# Nanobody replacements against a Paraburkholderia RNA recognition motif protein

The target was an RNA recognition motif-containing protein from Paraburkholderia rhizosphaerae, possibly just one domain of it: MAGAIVSKEADMGELWVSNIQKEVSDDEIRKFLCGYGFPSFDWIQRIDGTGASPAALLGFDTVHGYALRNLQPRVHNLFWKNRRVTVQVLPERDEY

The starting binder was this nanobody (VHH): QVQLQESGGGLVQAGGSLRLSCAASGRTFSIYNMGWFRQAPGKEREFVAAIHWFLNVTYDADSVKGRFAISRDNAKNTVYLQMNSLKPEDTAVYYCAASRPPRLVRGPPDYDYWGQGTQVTVSS

A model of the two together, with the target as the first chain:
């Protein structure tokens, strides 16, 4: 019986998307990623630190990082909204 | 559960510097976003800075931007707050806090674990 319970954090995926101008809306980012085959993110946090490139942290509550890593090359280094967008899939949280 | 213990507080003259440390014990430190908060007498606890569990990504409150820097050392299970150009209005009890959600959060209710606090007093 394969009844092992896996932490919810181990099932979710996170993307770090850099070089997105702050004027670009969350919906534009969602449509962009979905247009390249990503599922819709479940949450987004905009990061506009001093001296850092504007970026966004995206969460996918039911999508493993494995799936995101297969999709990441479709958009990484793509020129969009006058910027070369960079995309990094974060590692799974390690509680084991 | 995570247990947090601050250290490094004290009395310092305006313009001076201090480095606060927050040692974590218990659960794996590296899966928590970490934050610093402060509370002056008669005021609400306010956000100071936070750092992402994996990325080298931080938030700083506007009142400390350019003067304070949060950092972490996962090998030592420790988070730091470097405080430079200190002002009398920085006087407060400083608290270390930990949060499980992947996103960086800035409100006290969003943090699950708290230290006991360390007093920082900046004299004019």
């Amino acid at each position: 019986m394969a009844g092992a319970i896996v932490s919810k954090e181990a099932d979710m995926g996170e993307l770090w998307v850099s070089n997105i101008q702050k004027e670009v809306s969350d919906d534009e980012i969602r449509k962009f990623l979905c247009g390249y085959g990503f599922p819709s993110f479940d949450w987004i946090q905009r990061i506009d630190g001093t001296g850092a490139s504007p970026a966004a942290l995206l969460g996918f509550d039911t999508v493993h990082g494995y799936a995101l890593r297969n999709l990441q090359p479709r958009v990484h280094n793509l020129f969009w909204k006058n910027r070369r967008v960079t995309v990094q899939v974060l590692p799974e949280r390690d509680e084991y | 559960q995570v247990q947090l213990q601050e250290s490094g507080g004290g009395l310092v003259q305006a313009g001076g510097s201090l480095r606060l440390s927050c040692a974590a014990s218990g659960r794996t430190f590296s899966i928590y976003n970490m934050g610093w908060f402060r509370q002056a007498p008669g005021k609400e606890r306010e956000f100071v800075a936070a750092i992402h569990w994996f990325l080298n990504v931080t938030y700083d409150a506007d009142s400390v931007k350019g003067r304070f820097a949060i950092s972490r050392d996962n090998a030592k299970n420790t988070v730091y707050l470097q405080m430079n150009s200190l002002k009398p209005e920085d006087t407060a009890v400083y608290y270390c806090a930990a949060s499980r959600p992947p996103r960086l959060v800035r409100g006290p209710p969003d943090y699950d674990y708290w230290g006991q606090g360390t007093q920082v007093t900046v004299s004019s």

The target site combined a strand surface, including Glu14, Trp16, Trp43, Gln45, Ile47, Leu57 and Gln88, with a loop from Asp48 to Ala52 and a tail from Leu90 to Tyr96. Initially, the binder's CDR2 lay against Trp16, Ile47 and the start of the tail, CDR1 met Arg93, and CDR3 reached both the strands and the tail. Numbering is sequential along each chain and follows no antibody scheme.

Every structure here was computed, and every verdict on binding came from a prediction of the interface, with nothing measured. Each round modified the best design so far, called the reference, and was judged against it.

## Round 1: Val57Pro

Predicted binding was greatly reduced by Val57Pro. In CDR2, the valine had rested against the target's Trp16 and Ile47, whereas the proline variant could not be placed reliably on the target. Proline restricts the backbone and lacks an amide hydrogen, so it may have distorted the loop.

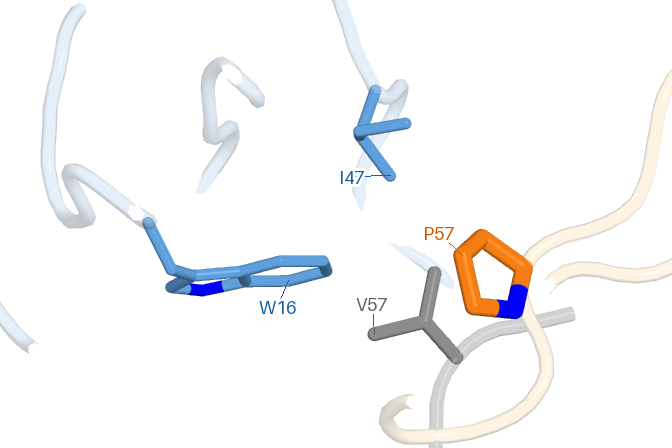
Val57Pro near the target's Trp16 and Ile47, with the old side chain gray, the new one orange and target residues blue. In every panel, a dashed line is a polar contact in that particular model; the text counts only contacts that most of the models share.

## Round 2: Trp53Asp and Phe54Tyr

Together, Trp53Asp and Phe54Tyr came out far behind in the prediction. The original CDR2 rings had covered the target's tail, Trp53 at Pro91 and Arg93, and Phe54 at Leu90 and Pro91. No trustworthy binding arrangement emerged for the variant. A short, charged aspartate gives up much nonpolar surface, and tyrosine adds a polar hydroxyl, but their effects could not be separated.

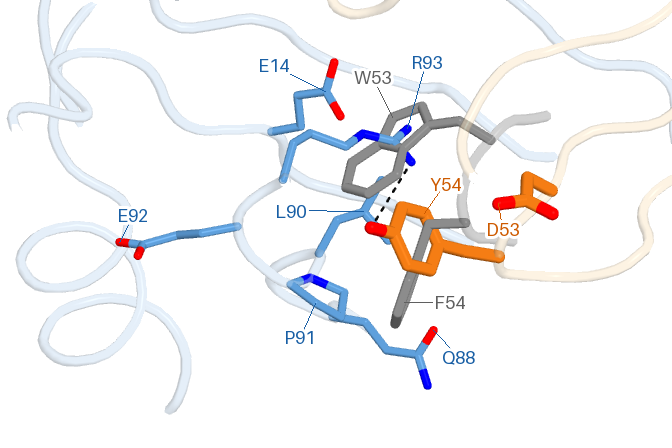
Trp53Asp and Phe54Tyr, with target residues including Glu14, Leu90, Pro91 and Arg93.

## Round 3: Phe54Leu

Phe54Leu was expected to reduce affinity. Leucine touched the same target residues, Leu90 and Pro91, so no missing partner accounted for the result. A flat aromatic ring may simply have covered that nonpolar patch better than a smaller, branched side chain.

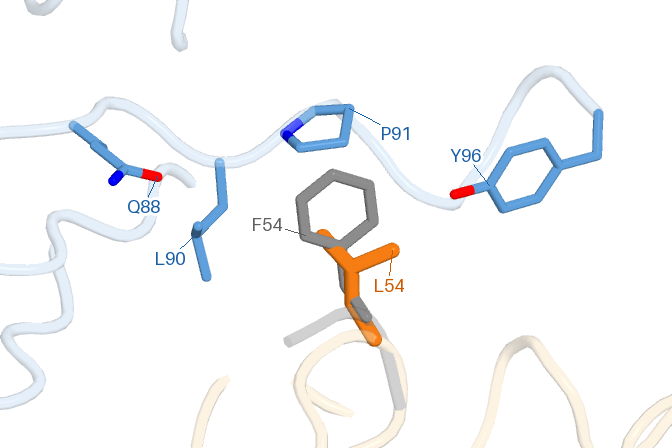
Phe54Leu beside the target's Gln88, Leu90, Pro91 and Tyr96.

## Round 4: Pro101Asp

With Pro101Asp in CDR3, predicted binding was improved, and this design became the reference. Proline's backbone had formed a hydrogen bond with the target's Arg93, which aspartate only grazed. Next door, the binder's Pro102 exchanged contact with the target's Glu14 for Met12. These changes did not clearly explain the gain. Longer-range attraction to Arg93 was a possibility, although no salt bridge appeared.

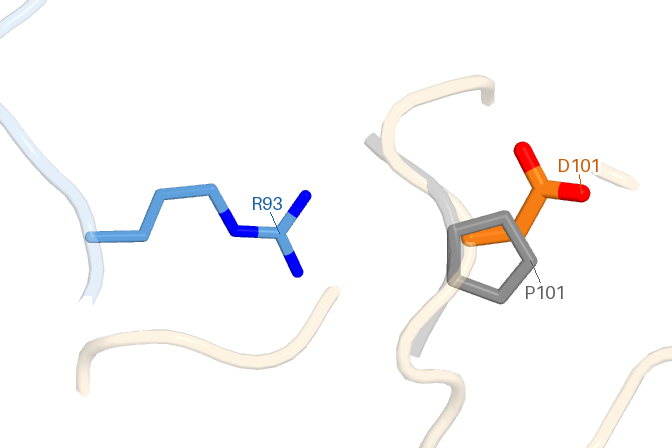
Pro101Asp and the target's Arg93.

## Round 5: Arg103Val

The predicted effect of Arg103Val was negative. Valine kept this CDR3 position's contact with the target's Trp43 and added Gln45. Elsewhere, the binder's Ile31 and Arg100 picked up Glu95, while Pro102 left Met12. The contacts alone gave no clear reason for the decline, but arginine's long, positive side chain may have suited the tryptophan ring better.

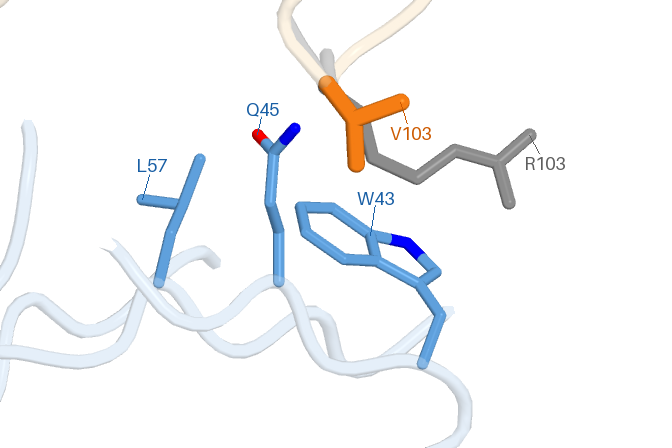
Arg103Val next to the target's Trp43, Gln45 and Leu57.

## Round 6: Leu55Trp and Pro102Asn

The combination of Leu55Trp and Pro102Asn was expected to hurt badly. Leucine had sat on the target's Trp16 and Leu90, and tryptophan spread further onto Leu57, Gln88 and Val89. Asn102 kept Trp43, lost Met12 and formed a hydrogen bond to Arg93.

The nanobody also shifted, its His52 gaining a hydrogen bond to Glu14 and its Trp53 leaving Pro91. The bulky new ring may have forced that movement, though either replacement could have contributed.

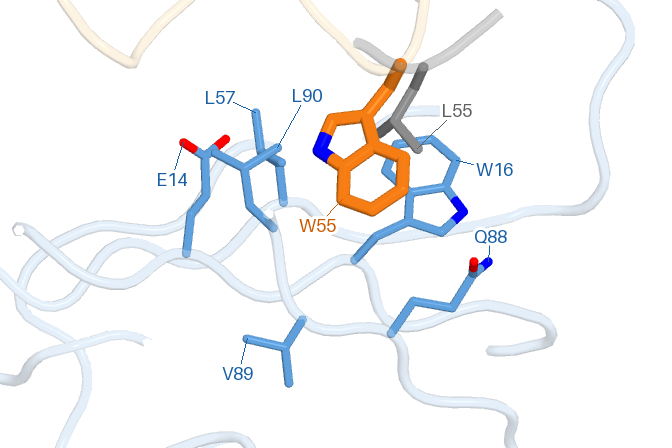
Leu55Trp among target residues including Trp16, Leu57, Gln88, Val89 and Leu90.

## Round 7: Leu104Ile

Leu104Ile left predicted binding essentially unchanged and was not adopted. Both residues formed a backbone hydrogen bond from CDR3 to the target's Gln45, and the binder's Ile31 additionally met Glu95 in the variant. Since that bond used the main chain, it plausibly tolerated a swap between similarly sized side chains.

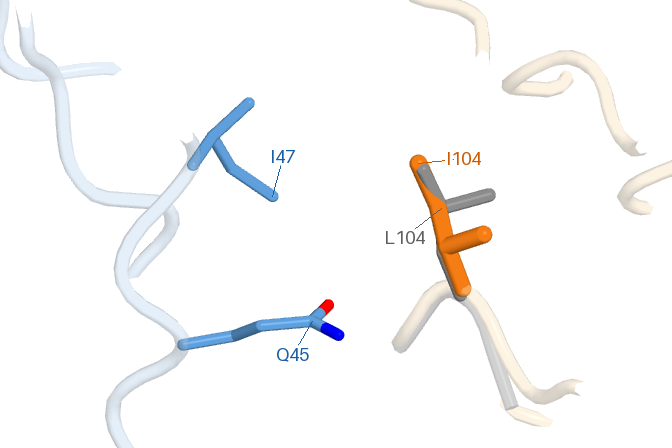
Leu104Ile by the target's Gln45 and Ile47.

## Round 8: Arg27Lys and Leu55Phe

Arg27Lys with Leu55Phe fell well behind the reference in the prediction. In CDR1, Arg27 had made no consistent target contact, and lysine merely brushed Tyr96. Phe55 retained leucine's partners, Trp16 and Leu90, and added Gln88, while the binder's Ile31 stopped packing against Arg93. This pair alone could not show which replacement was responsible.

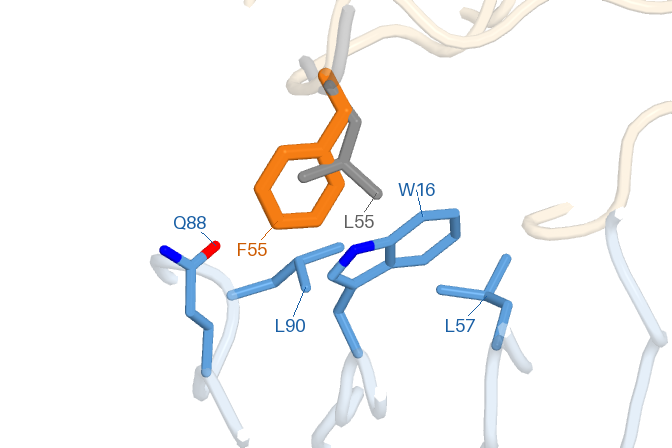
Leu55Phe, from the double replacement, with the target's Trp16, Leu57, Gln88 and Leu90.

## Round 9: Leu55Phe

On its own, Leu55Phe was also expected to reduce affinity, though less severely. The ring again added the target's Gln88 to Trp16 and Leu90, suggesting that a rigid aromatic group fitted awkwardly despite its wider reach. The milder result implied that Lys27 had carried a cost in the previous round.

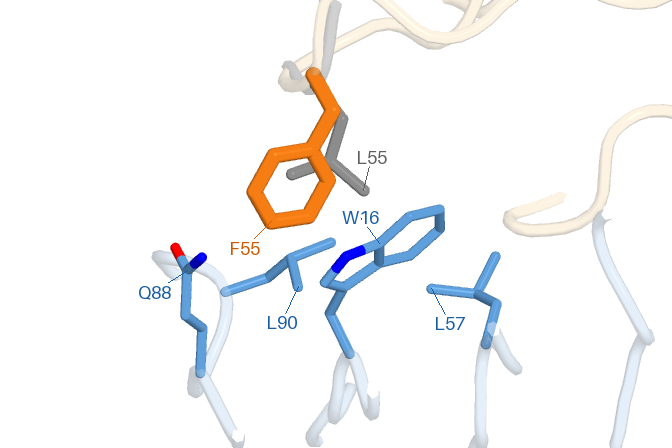
Leu55Phe alone, beside the target's Trp16, Leu57, Gln88 and Leu90.

## Round 10: His52Asn

His52Asn in CDR2 reduced predicted binding. Histidine had only skimmed the target's Leu57 and Leu90, yet with asparagine, which had no regular partner, the whole nanobody moved. Its Ile31 lost both packing and a backbone hydrogen bond with Arg93, and its Trp53 lost Pro91. New contacts with the target's Asp94, Glu14 and Gln45 apparently did not compensate. Histidine may therefore have helped to position the binder.

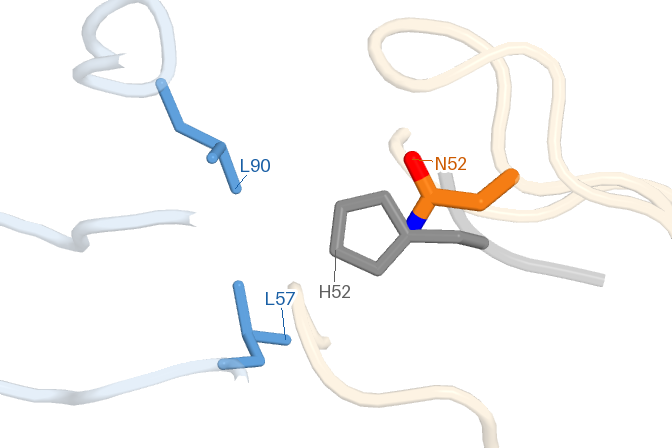
His52Asn near the target's Leu57 and Leu90.

## Round 11: Leu55Val

Leu55Val came out about level in the prediction, so leucine stayed. The shorter valine held on to the target's Trp16 but no longer reached Leu90, and the binder's Pro102 lost Met12. Shrinking this side chain seemed easier to accommodate than giving it a ring.

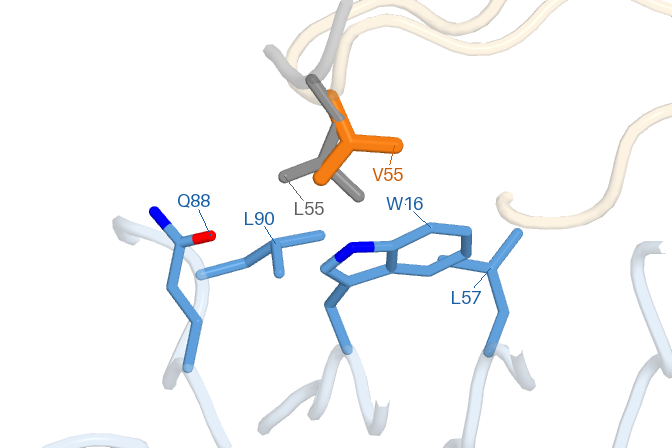
Leu55Val with the target's Trp16, Leu57, Gln88 and Leu90.

## Round 12: Trp53Arg and Leu55Met

Trp53Arg and Leu55Met together were expected to enhance affinity, and both entered the reference. Where tryptophan had packed against the target's Pro91 and Arg93, arginine formed a salt bridge with Glu14 and a hydrogen bond to the Pro91 backbone. It still lay against Arg93, despite their like charges. Flexible Met55 added Gln88 to leucine's Trp16 and Leu90.

Other CDR2 contacts appeared too: His52 met the target's Trp16, Val57 met Gly49, and Thr58 formed a main-chain hydrogen bond with Thr50. The credit belonged to the pair at this stage.

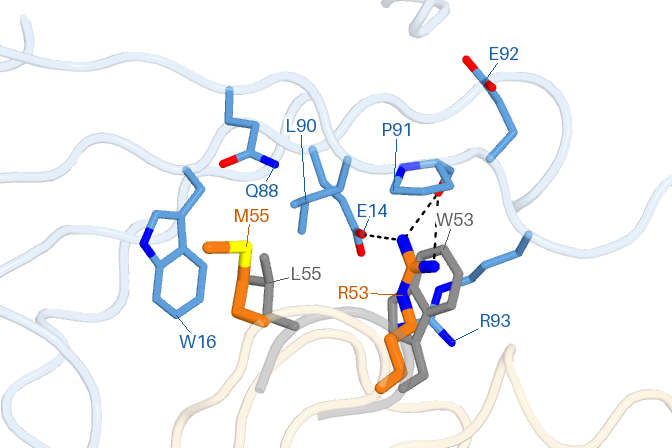
Trp53Arg and Leu55Met, with target residues including Glu14, Trp16, Gln88, Leu90, Pro91 and Arg93.

## Round 13: Asp101Gly

Asp101Gly had a negative predicted effect. Glycine restored the backbone hydrogen bond to the target's Arg93, but the binder's Tyr59 lost its packing against Asp48 and its hydrogen bond to the Gly49 backbone. Both proline and glycine had now made the Arg93 bond and trailed aspartate, hinting that charge or loop shape mattered more here.

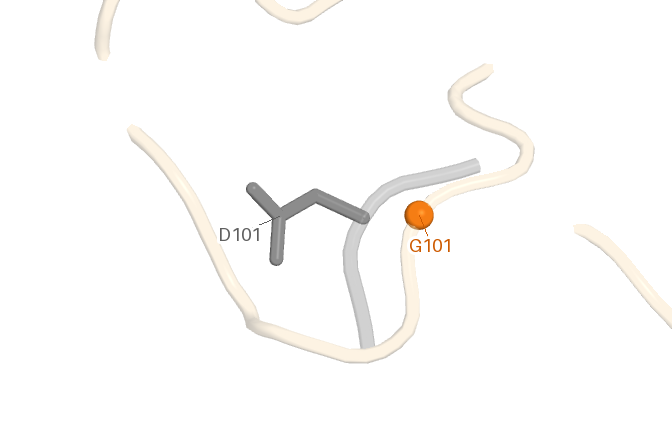
Asp101Gly, with no target residue near enough to be drawn.

## Round 14: Met55Tyr

Predicted binding dropped sharply with Met55Tyr. Tyrosine kept the target's Trp16, Gln88 and Leu90 and even formed a hydrogen bond to Gln88. However, the CDR2 contacts that His52, Val57 and Thr58 had gained in round 12 disappeared. As with phenylalanine, a stiff ring probably suited this space poorly.

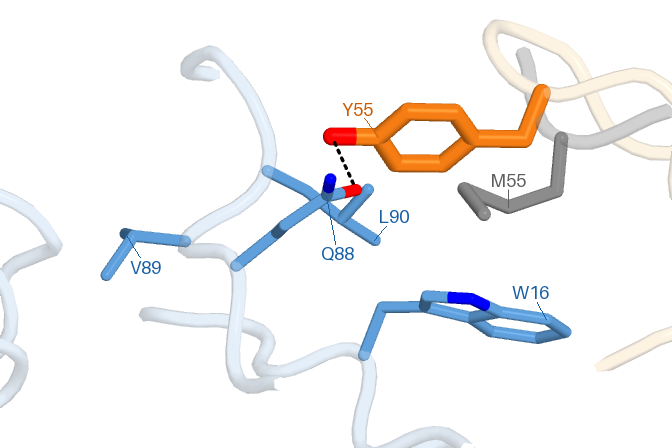
Met55Tyr against the target's Trp16, Gln88, Val89 and Leu90.

## Round 15: Phe54Gly and Met55Ile

Phe54Gly plus Met55Ile was expected to hurt substantially. Glycine gave up the target's Leu90 and Pro91, while isoleucine kept only Trp16, so neither position covered Leu90 any longer. The same His52, Val57 and Thr58 contacts vanished from the binder. Lost nonpolar packing was a likely cause, with each replacement's share unknown.

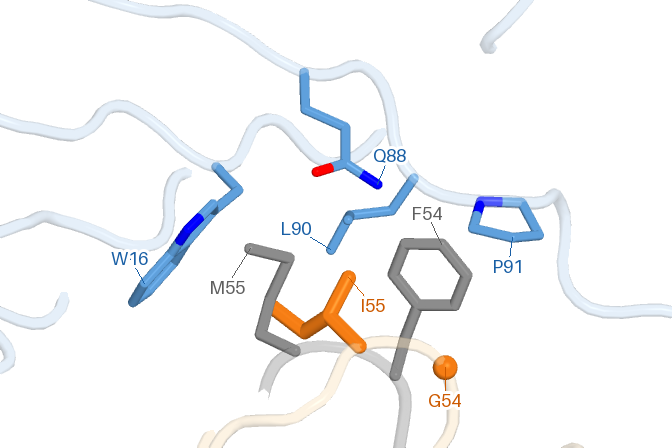
Phe54Gly and Met55Ile near the target's Trp16, Gln88, Leu90 and Pro91.

## Round 16: Phe54Ala

Phe54Ala came out behind in the prediction. Alanine still touched the target's Pro91 but fell short of Leu90, and the binder's His52, Val57 and Thr58 again lost their round 12 contacts. Together with the leucine result, this suggested that the patch needed a broad side chain.

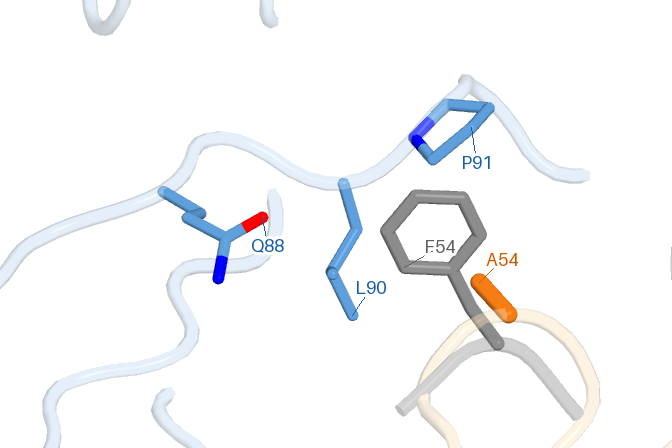
Phe54Ala by the target's Gln88, Leu90 and Pro91.

## Round 17: Ile31Ala and Pro102Gly

Predicted binding was about the same with Ile31Ala and Pro102Gly, and neither was kept. In CDR1, Ala31 still packed against the target's Arg93 but lacked the backbone hydrogen bond. Gly102 traded proline's packing on Trp43 for glancing contacts with Glu14, Trp43, Leu57 and Arg93. New hydrogen bonds, from the binder's Tyr59 to the Arg46 backbone and from the Asp101 backbone to Arg93, may have compensated.

The round 12 contacts of His52, Val57 and Thr58 disappeared here too, so their loss alone could not account for the preceding declines.

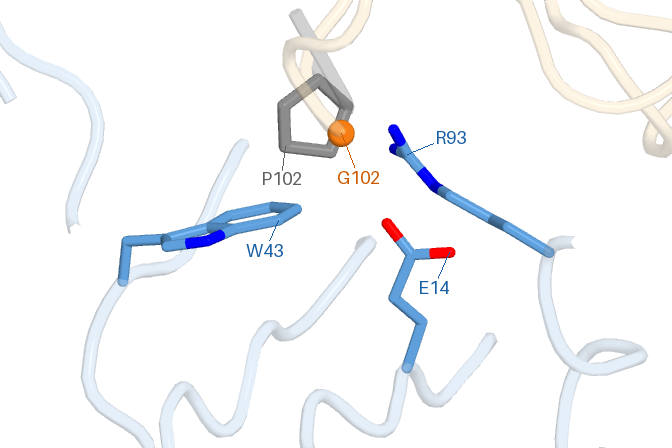
Pro102Gly with the target's Glu14, Trp43 and Arg93.

## Round 18: Arg53Trp

The reversion Arg53Trp was expected to reduce affinity. Tryptophan packed along the target's Leu90, Pro91 and Arg93, but gave up the Glu14 salt bridge and the hydrogen bond to Pro91. The binder's His52, Val57 and Thr58 contacts went as well. Because Met55 remained, this isolated a benefit from Arg53, probably arising from its polar interactions.

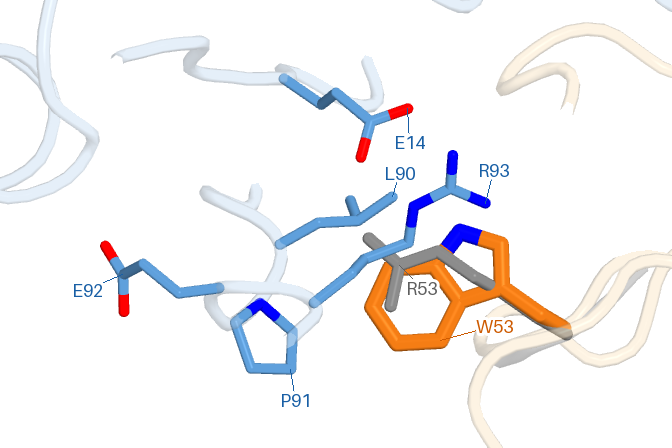
Arg53Trp among the target's Glu14, Leu90, Pro91, Glu92 and Arg93.

## Round 19: Leu104Phe

The predicted effect of Leu104Phe was positive, making it the new reference. Phenylalanine preserved the backbone hydrogen bond to the target's Gln45 and added packing against Ile47. The larger ring apparently reached nonpolar surface that neither leucine nor isoleucine had used.

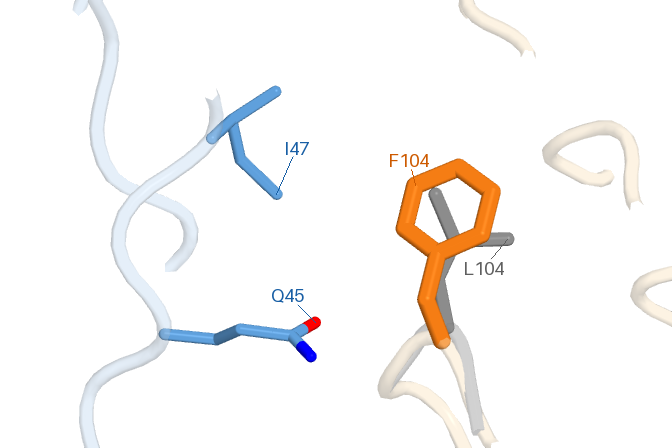
Leu104Phe alongside the target's Gln45 and Ile47.

## The final design and what the target favored

The best design carried Trp53Arg, Leu55Met, Pro101Asp and Leu104Phe: QVQLQESGGGLVQAGGSLRLSCAASGRTFSIYNMGWFRQAPGKEREFVAAIHRFMNVTYDADSVKGRFAISRDNAKNTVYLQMNSLKPEDTAVYYCAASRDPRFVRGPPDYDYWGQGTQVTVSS

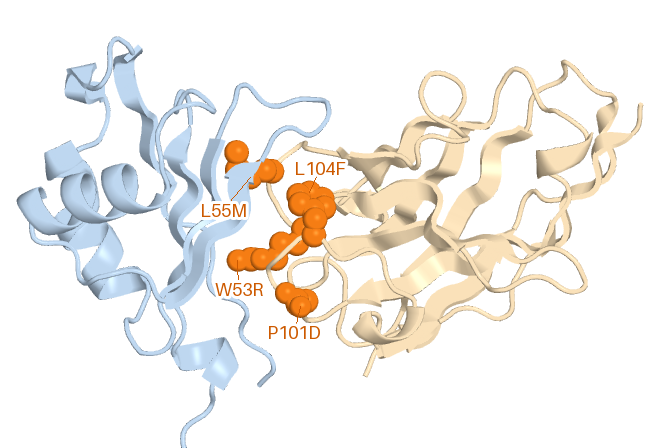
The whole final complex, with the target pale blue, the binder pale orange and side chains that differ from the start as orange spheres.

This design came out far ahead of the start in the prediction, with a confidently modelled interface. Beyond the replaced positions, the binder's Arg27, Ile31 and Arg100 held the target's tail, while Val57, Thr58 and Tyr59 engaged the loop around Gly49.

In CDR2, the predictions favored histidine at 52, arginine at 53 to pair with the target's Glu14, and phenylalanine at 54 over Leu90 and Pro91. At 55 they favored a nonaromatic, nonpolar side chain against Trp16. Methionine was retained there, though its advantage over leucine was never isolated. In CDR3, they favored aspartate at 101 for unclear reasons, arginine at 103 against Trp43, and phenylalanine at 104 to reach Ile47 while its backbone bonded to Gln45.

The predictions argued against proline at 57, rings at 55, smaller side chains at 54 and, less directly, lysine at 27. Extra contacts often accompanied poorer predicted binding, so the fit of each side chain appeared to matter more than how much of the target it touched.